# Fitting a minibinder to a DUF4258 domain-containing protein

The binder covers a mixed surface on its target, a DUF4258 domain-containing protein. Strands rich in valine and alanine form a nonpolar patch, bordered by a lysine and by arginines from a helix and a loop.

Target sequence: MSGVIAAVTVRAAQRAKDLGAEKDLEALRQELEQAPRLGVRLGPPRHDGTEVRKTRIEPRDGVPGLAVAYAHTPSPPPPTVAIVAVTPD

Starting minibinder, 92 residues: DNVPDFLFVEFPDGDVILISDDEILEKAKEYKKKGLLSKKEIKFVEKFLKEDKYLSDYSLKEKKIFLKALKKIFPNEFGKLSSKQQKEFLNQ

Every verdict on binding comes from scoring the interface of a predicted structure, so neither structures nor outcomes are measured. Each mutant is made from the running best, initially the starting design, and compared with it. Swaps are always in the binder, and target residues are identified as such.

## 1. E10I

What happens when E10I puts isoleucine in a binder loop?

Prediction: A large predicted loss. E10 forms a salt bridge with target K54, and the mutant cannot be placed reliably on the target. Isoleucine has no charge to offer the lysine, which probably accounts for the loss.

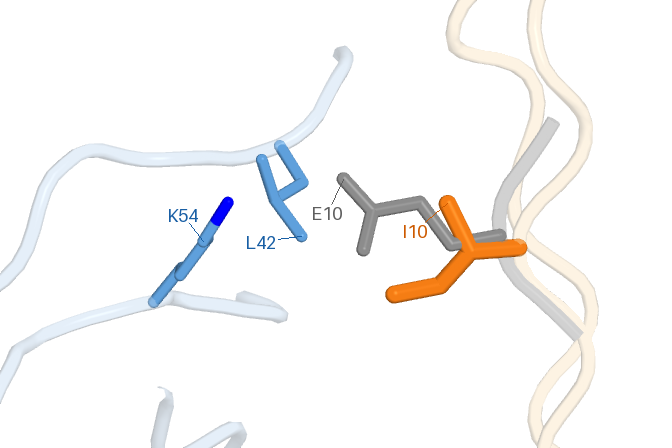
E10I near target L42 and K54, with the old side chain gray, the new one orange and target residues blue. Each close-up shows one of several predicted models, with close polar atoms joined by dashes; a bond that most other predictions lack is treated as absent in the text.

## 2. N2T and F8S

How do the loop swap N2T and the first-strand swap F8S fare together?

Prediction: They are predicted to diminish binding sharply. N2 touches target V10, while F8 lies against target A69, V84 and A85. No convincing complex emerges for the mutant. Removing an aromatic ring from the nonpolar patch is a plausible cause, but neither swap is tested alone.

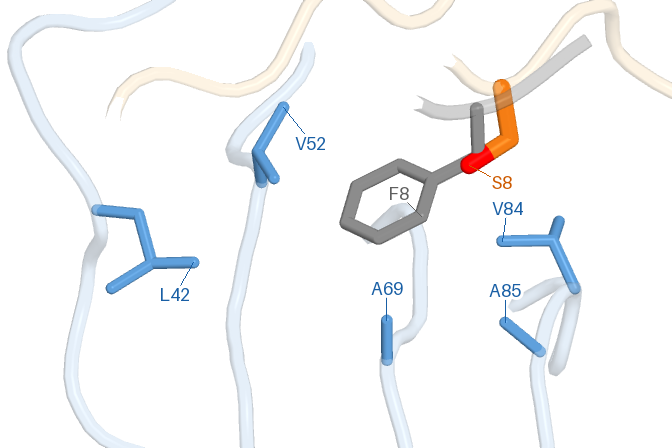
F8S beside target L42, V52, A69, V84 and A85.

## 3. D5A

What does trimming a loop aspartate with D5A do?

Prediction: It is predicted to be strongly deleterious. D5 hydrogen-bonds to target T9 and to the backbone of target V10 and R11, where a helix begins. Aspartate suits the exposed amide groups at such a site. Alanine's side chain cannot accept these bonds, perhaps explaining why the mutant's placement is uncertain.

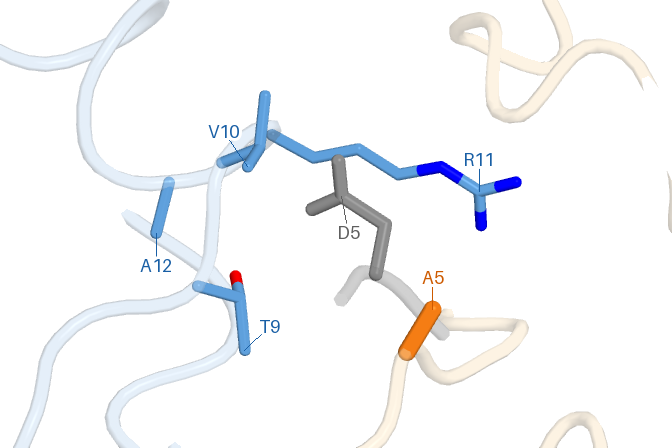
D5A beside target T9, V10, R11 and A12.

## 4. L18E

How does the second strand respond to L18E?

Prediction: The mutant is far inferior by the score and lacks a dependable docked arrangement. L18 rests against target V52 and V84, and its backbone hydrogen-bonds to target R46. Even with that arginine nearby, burying a charge against two valines is likely to be costly.

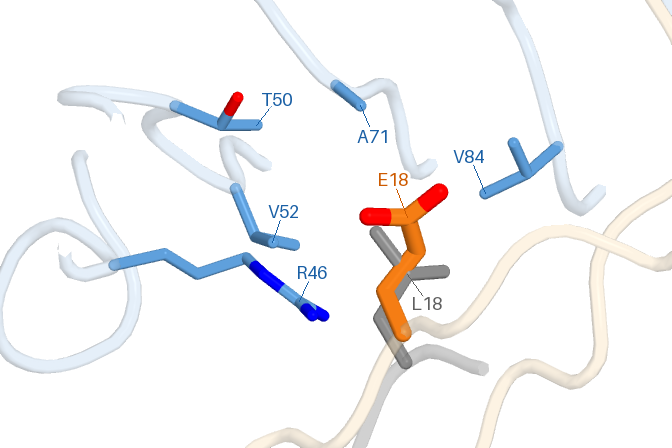
L18E among target R46, T50, V52, A71 and V84.

## 5. D52E

Does lengthening a loop side chain with D52E matter?

Prediction: The swap is predicted to be neutral and is not kept. Both acids touch target V10. Elsewhere, D5 gains a salt bridge with target R11 and L18 gains contact with target R46, without appreciable effect.

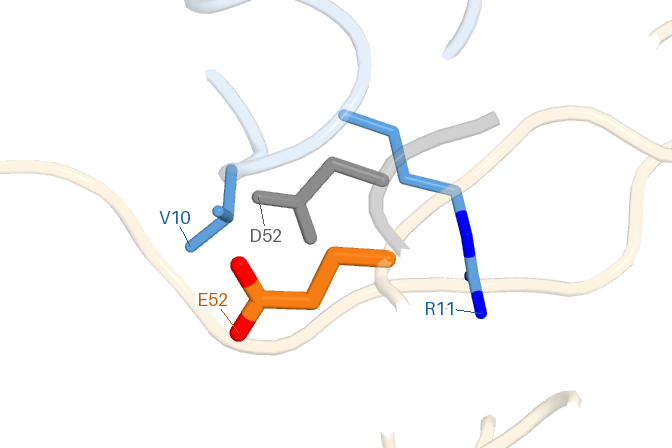
D52E next to target V10 and R11.

## 6. P4I and D5Y

What follows from the adjacent loop swaps P4I and D5Y?

Prediction: A large loss is predicted, with no trustworthy binding geometry. P4 only grazes target T9, although proline may stiffen the loop. Bulky tyrosine is unlikely to reproduce the hydrogen bonds of D5. That reading agrees with D5A, but P4I could also contribute.

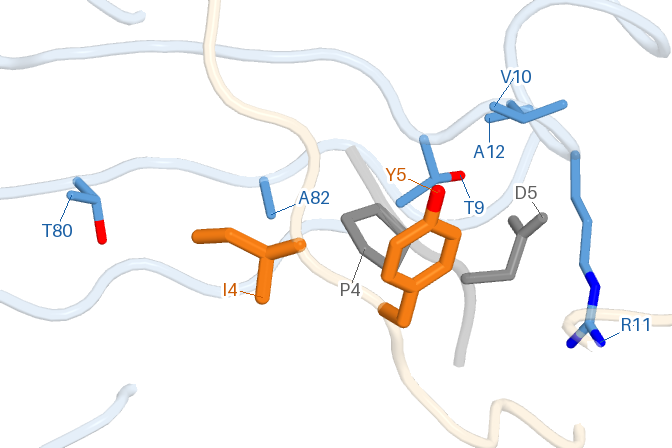
P4I and D5Y near target T9, V10, R11 and A82.

## 7. Y54D

What comes of trading a loop aromatic for an acid with Y54D?

Prediction: A predicted gain, making this mutant the running best. Y54 leans against target R11 and R15 and hydrogen-bonds to the backbone of target V86. D54 exchanges these contacts for a salt bridge with target R15. Charge pairing appears to suit this arginine-rich edge better than a ring does.

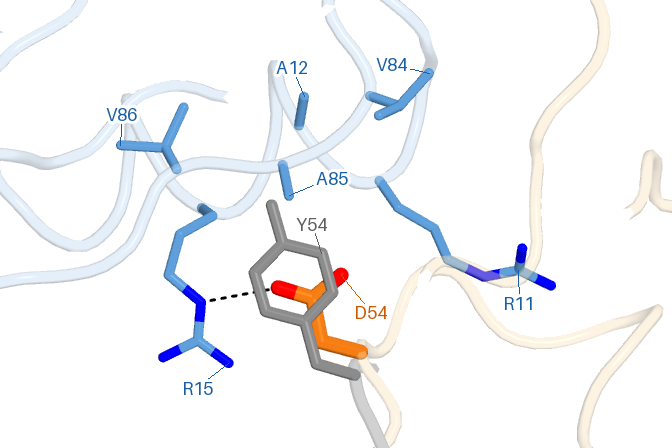
Y54D with target R11, R15 and V86.

## 8. D5Q

How does an amide serve in the loop, as D5Q?

Prediction: It is predicted to diminish binding. Q5 keeps the hydrogen bond to the backbone of target V10 but loses those to target T9 and R11. D54 and D57 also lose their salt bridges with target R15. A new bridge from E23 to target R46 and contact between L18 and target V52 apparently fail to compensate. Glutamine may be too long here, and it lacks aspartate's charge.

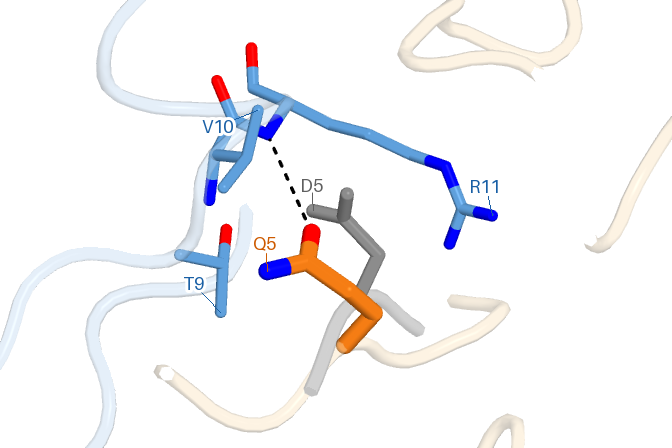
D5Q beside target T9, V10 and R11.

## 9. V16P and L49V

What is the effect of V16P in a loop plus L49V in the second helix?

Prediction: The pair is predicted to boost binding, and both swaps join the running best. P16 meets target L42 and V52 just as valine does, while position 49 only brushes target R11 either way. The contacts do not explain the gain, and neither swap can be credited alone.

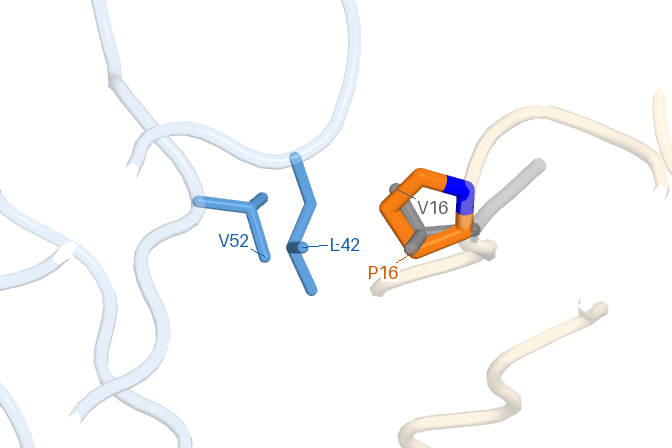
V16P against target L42 and V52.

## 10. D54Y

What happens when D54Y restores the original loop tyrosine?

Prediction: The result is inferior by the score, so D54 stays. Tyrosine touches target R11, R15 and A85 and regains the hydrogen bond to the backbone of target V86, but gives up the salt bridge with target R15. Again, the charge pair seems worth more than broader contact.

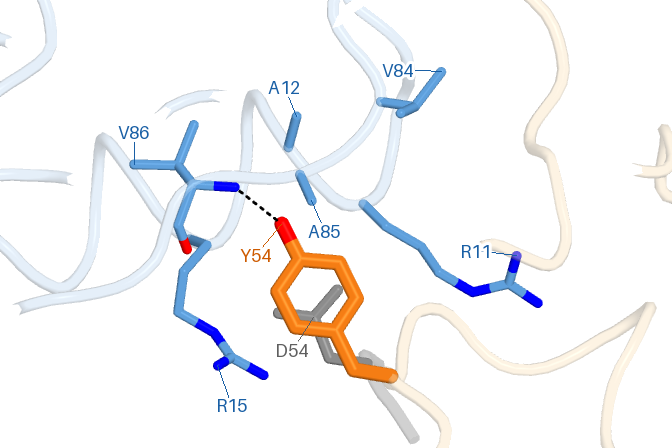
D54Y with target R11, R15, A85 and V86.

## 11. L18I and S56D

How do L18I in the second strand and S56D in a loop perform together?

Prediction: They are predicted to be highly deleterious, and the bound position becomes uncertain. In the running best, L18 contacts target V52 and V84, and S56 hydrogen-bonds to target R15. Isoleucine's branching may fit poorly, or another acid near D54 and D57 may disturb the loop. This mutant cannot separate the two possibilities.

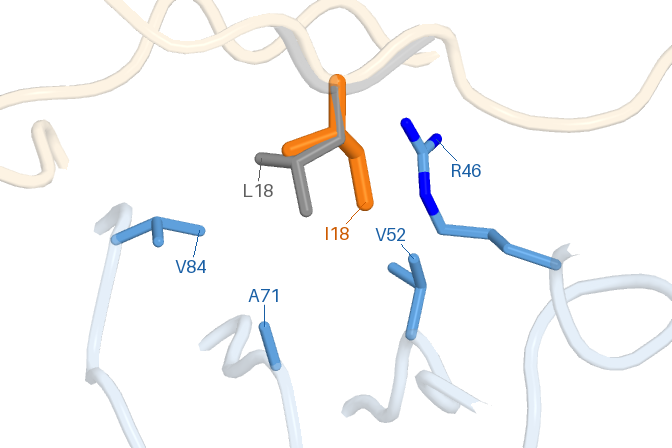
L18I, laid onto the earlier design's pose, near target R46, V52, A71 and V84.

## 12. V3Y

What does V3Y do in the N-terminal loop?

Prediction: The score is essentially unchanged, and valine stays. Both residues touch target A7 and T9. Tyrosine also reaches target A82, but the backbone hydrogen bonds to target V8 and V10 disappear. These changes may offset each other.

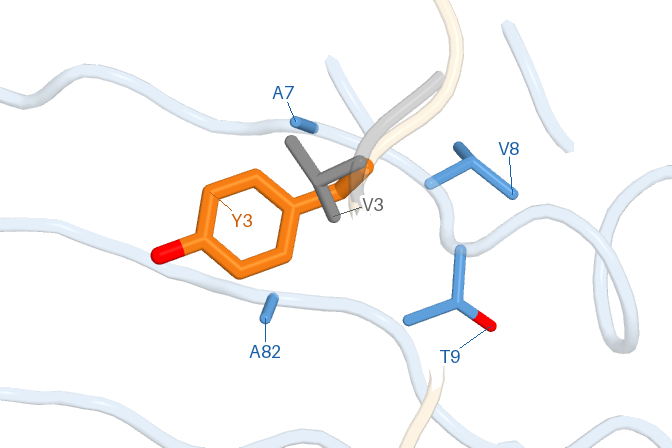
V3Y alongside target A7, V8, T9 and A82.

## 13. V3N and D5A

What results from combining V3N and D5A in that loop?

Prediction: Predicted binding diminishes greatly. N3 touches only target V10, losing valine's contacts and backbone pairing, while A5 scarcely reaches the target. N2 leaves target V10, and D57 loses its bridge to target R15. New links appear, from the backbone of P4 to target V10 and from F8 to target V52, but seem insufficient. D5A alone already gives a large predicted loss in the starting design, so the share of V3N is unclear.

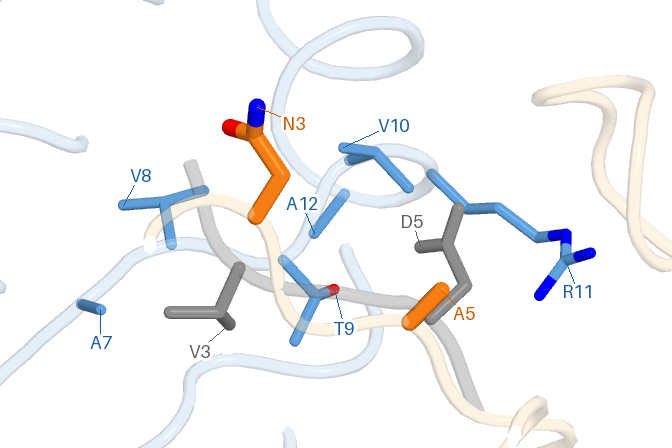
V3N and D5A along target A7 through A12.

## 14. V3I

How does adding one carbon to that loop with V3I play out?

Prediction: It is predicted to be beneficial and enters the running best. I3 keeps the contacts with target A7 and T9, adds target V8 and A82, and preserves the backbone hydrogen bonds to target V8 and V10. Unlike tyrosine, it seems to fill more space without disrupting the pairing.

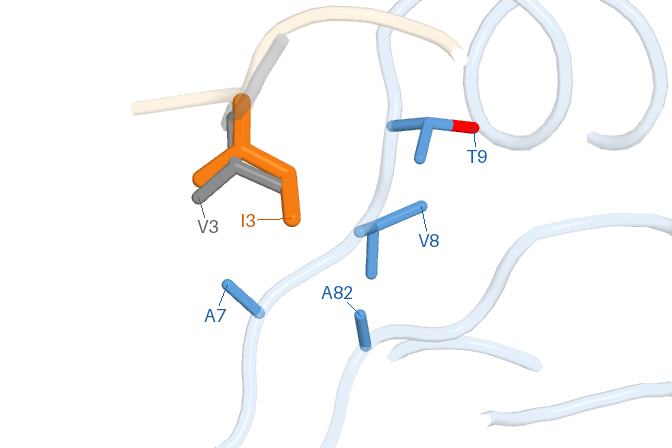
V3I alongside target A7, V8, T9 and A82.

## 15. F48Y

What does a hydroxyl in the second helix, from F48Y, change?

Prediction: The swap is neutral by the score and is left behind. Y48 retains phenylalanine's contact and backbone hydrogen bond with target R11 and adds a side-chain bond to it. F8 gains contact with target L42, but F6 loses its backbone bond to target R11, possibly cancelling any benefit.

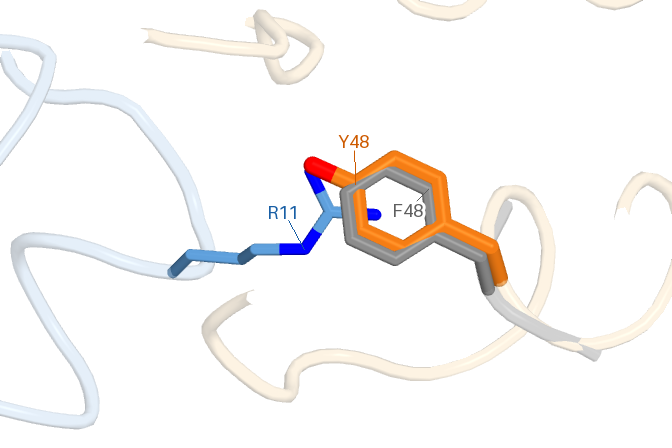
F48Y next to target R11.

## 16. E10G

What happens when E10G removes a loop side chain?

Prediction: A predicted loss. E10 touches target L42 and forms a salt bridge with target K54, whereas glycine makes no lasting contact. I3 also loses its side-chain contact with target V8, though F8 picks up target L42 and V52, and D52 target Q14. As with E10I, the missing charge pair is the likely cause.

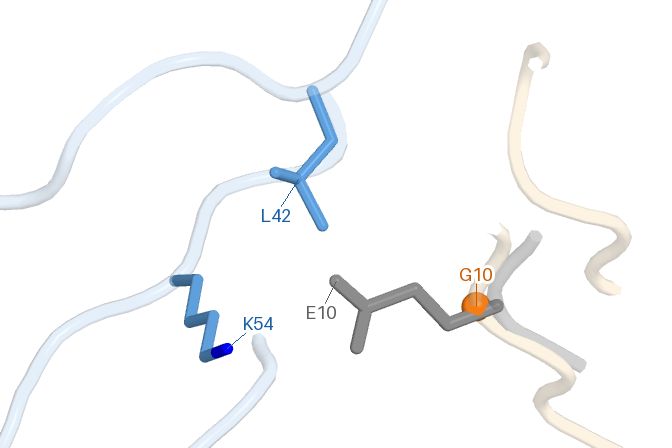
E10G near target L42 and K54.

## What this target wants from a binder

The overall best design carries V3I, V16P, L49V and Y54D. It is far superior to the start by the score, and its interface is modelled with confidence.

Final sequence: DNIPDFLFVEFPDGDPILISDDEILEKAKEYKKKGLLSKKEIKFVEKFVKEDKDLSDYSLKEKKIFLKALKKIFPNEFGKLSSKQQKEFLNQ

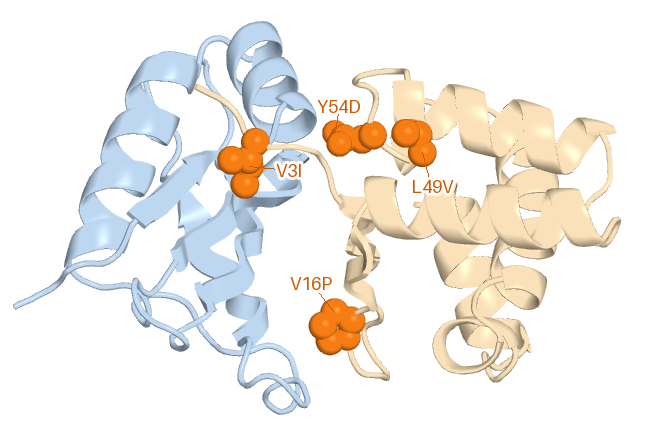
The final complex, with the target pale blue, the binder pale orange and side chains that differ from the start as orange spheres.

The predictions favor acids around the edge of the site: aspartate at binder position 5 for the start of the target helix, glutamate at 10 for target K54, and aspartate at 54 for target R15. D21 and D57 add salt bridges to target R11 and R15 respectively, though neither is varied.

Over the target strands, they favor nonpolar side chains: isoleucine at 3 with its backbone pairing intact, leucine at 18, and probably phenylalanine at 8. P16 and V49 are supported only as a pair, while tyrosine at 48 and glutamate at 52 are tolerated.

The predictions argue against removing the acids at 5 and 10, putting glutamate at 18, or restoring tyrosine at 54. Extra contact brings no predicted gain here when it costs an existing salt bridge or backbone hydrogen bond.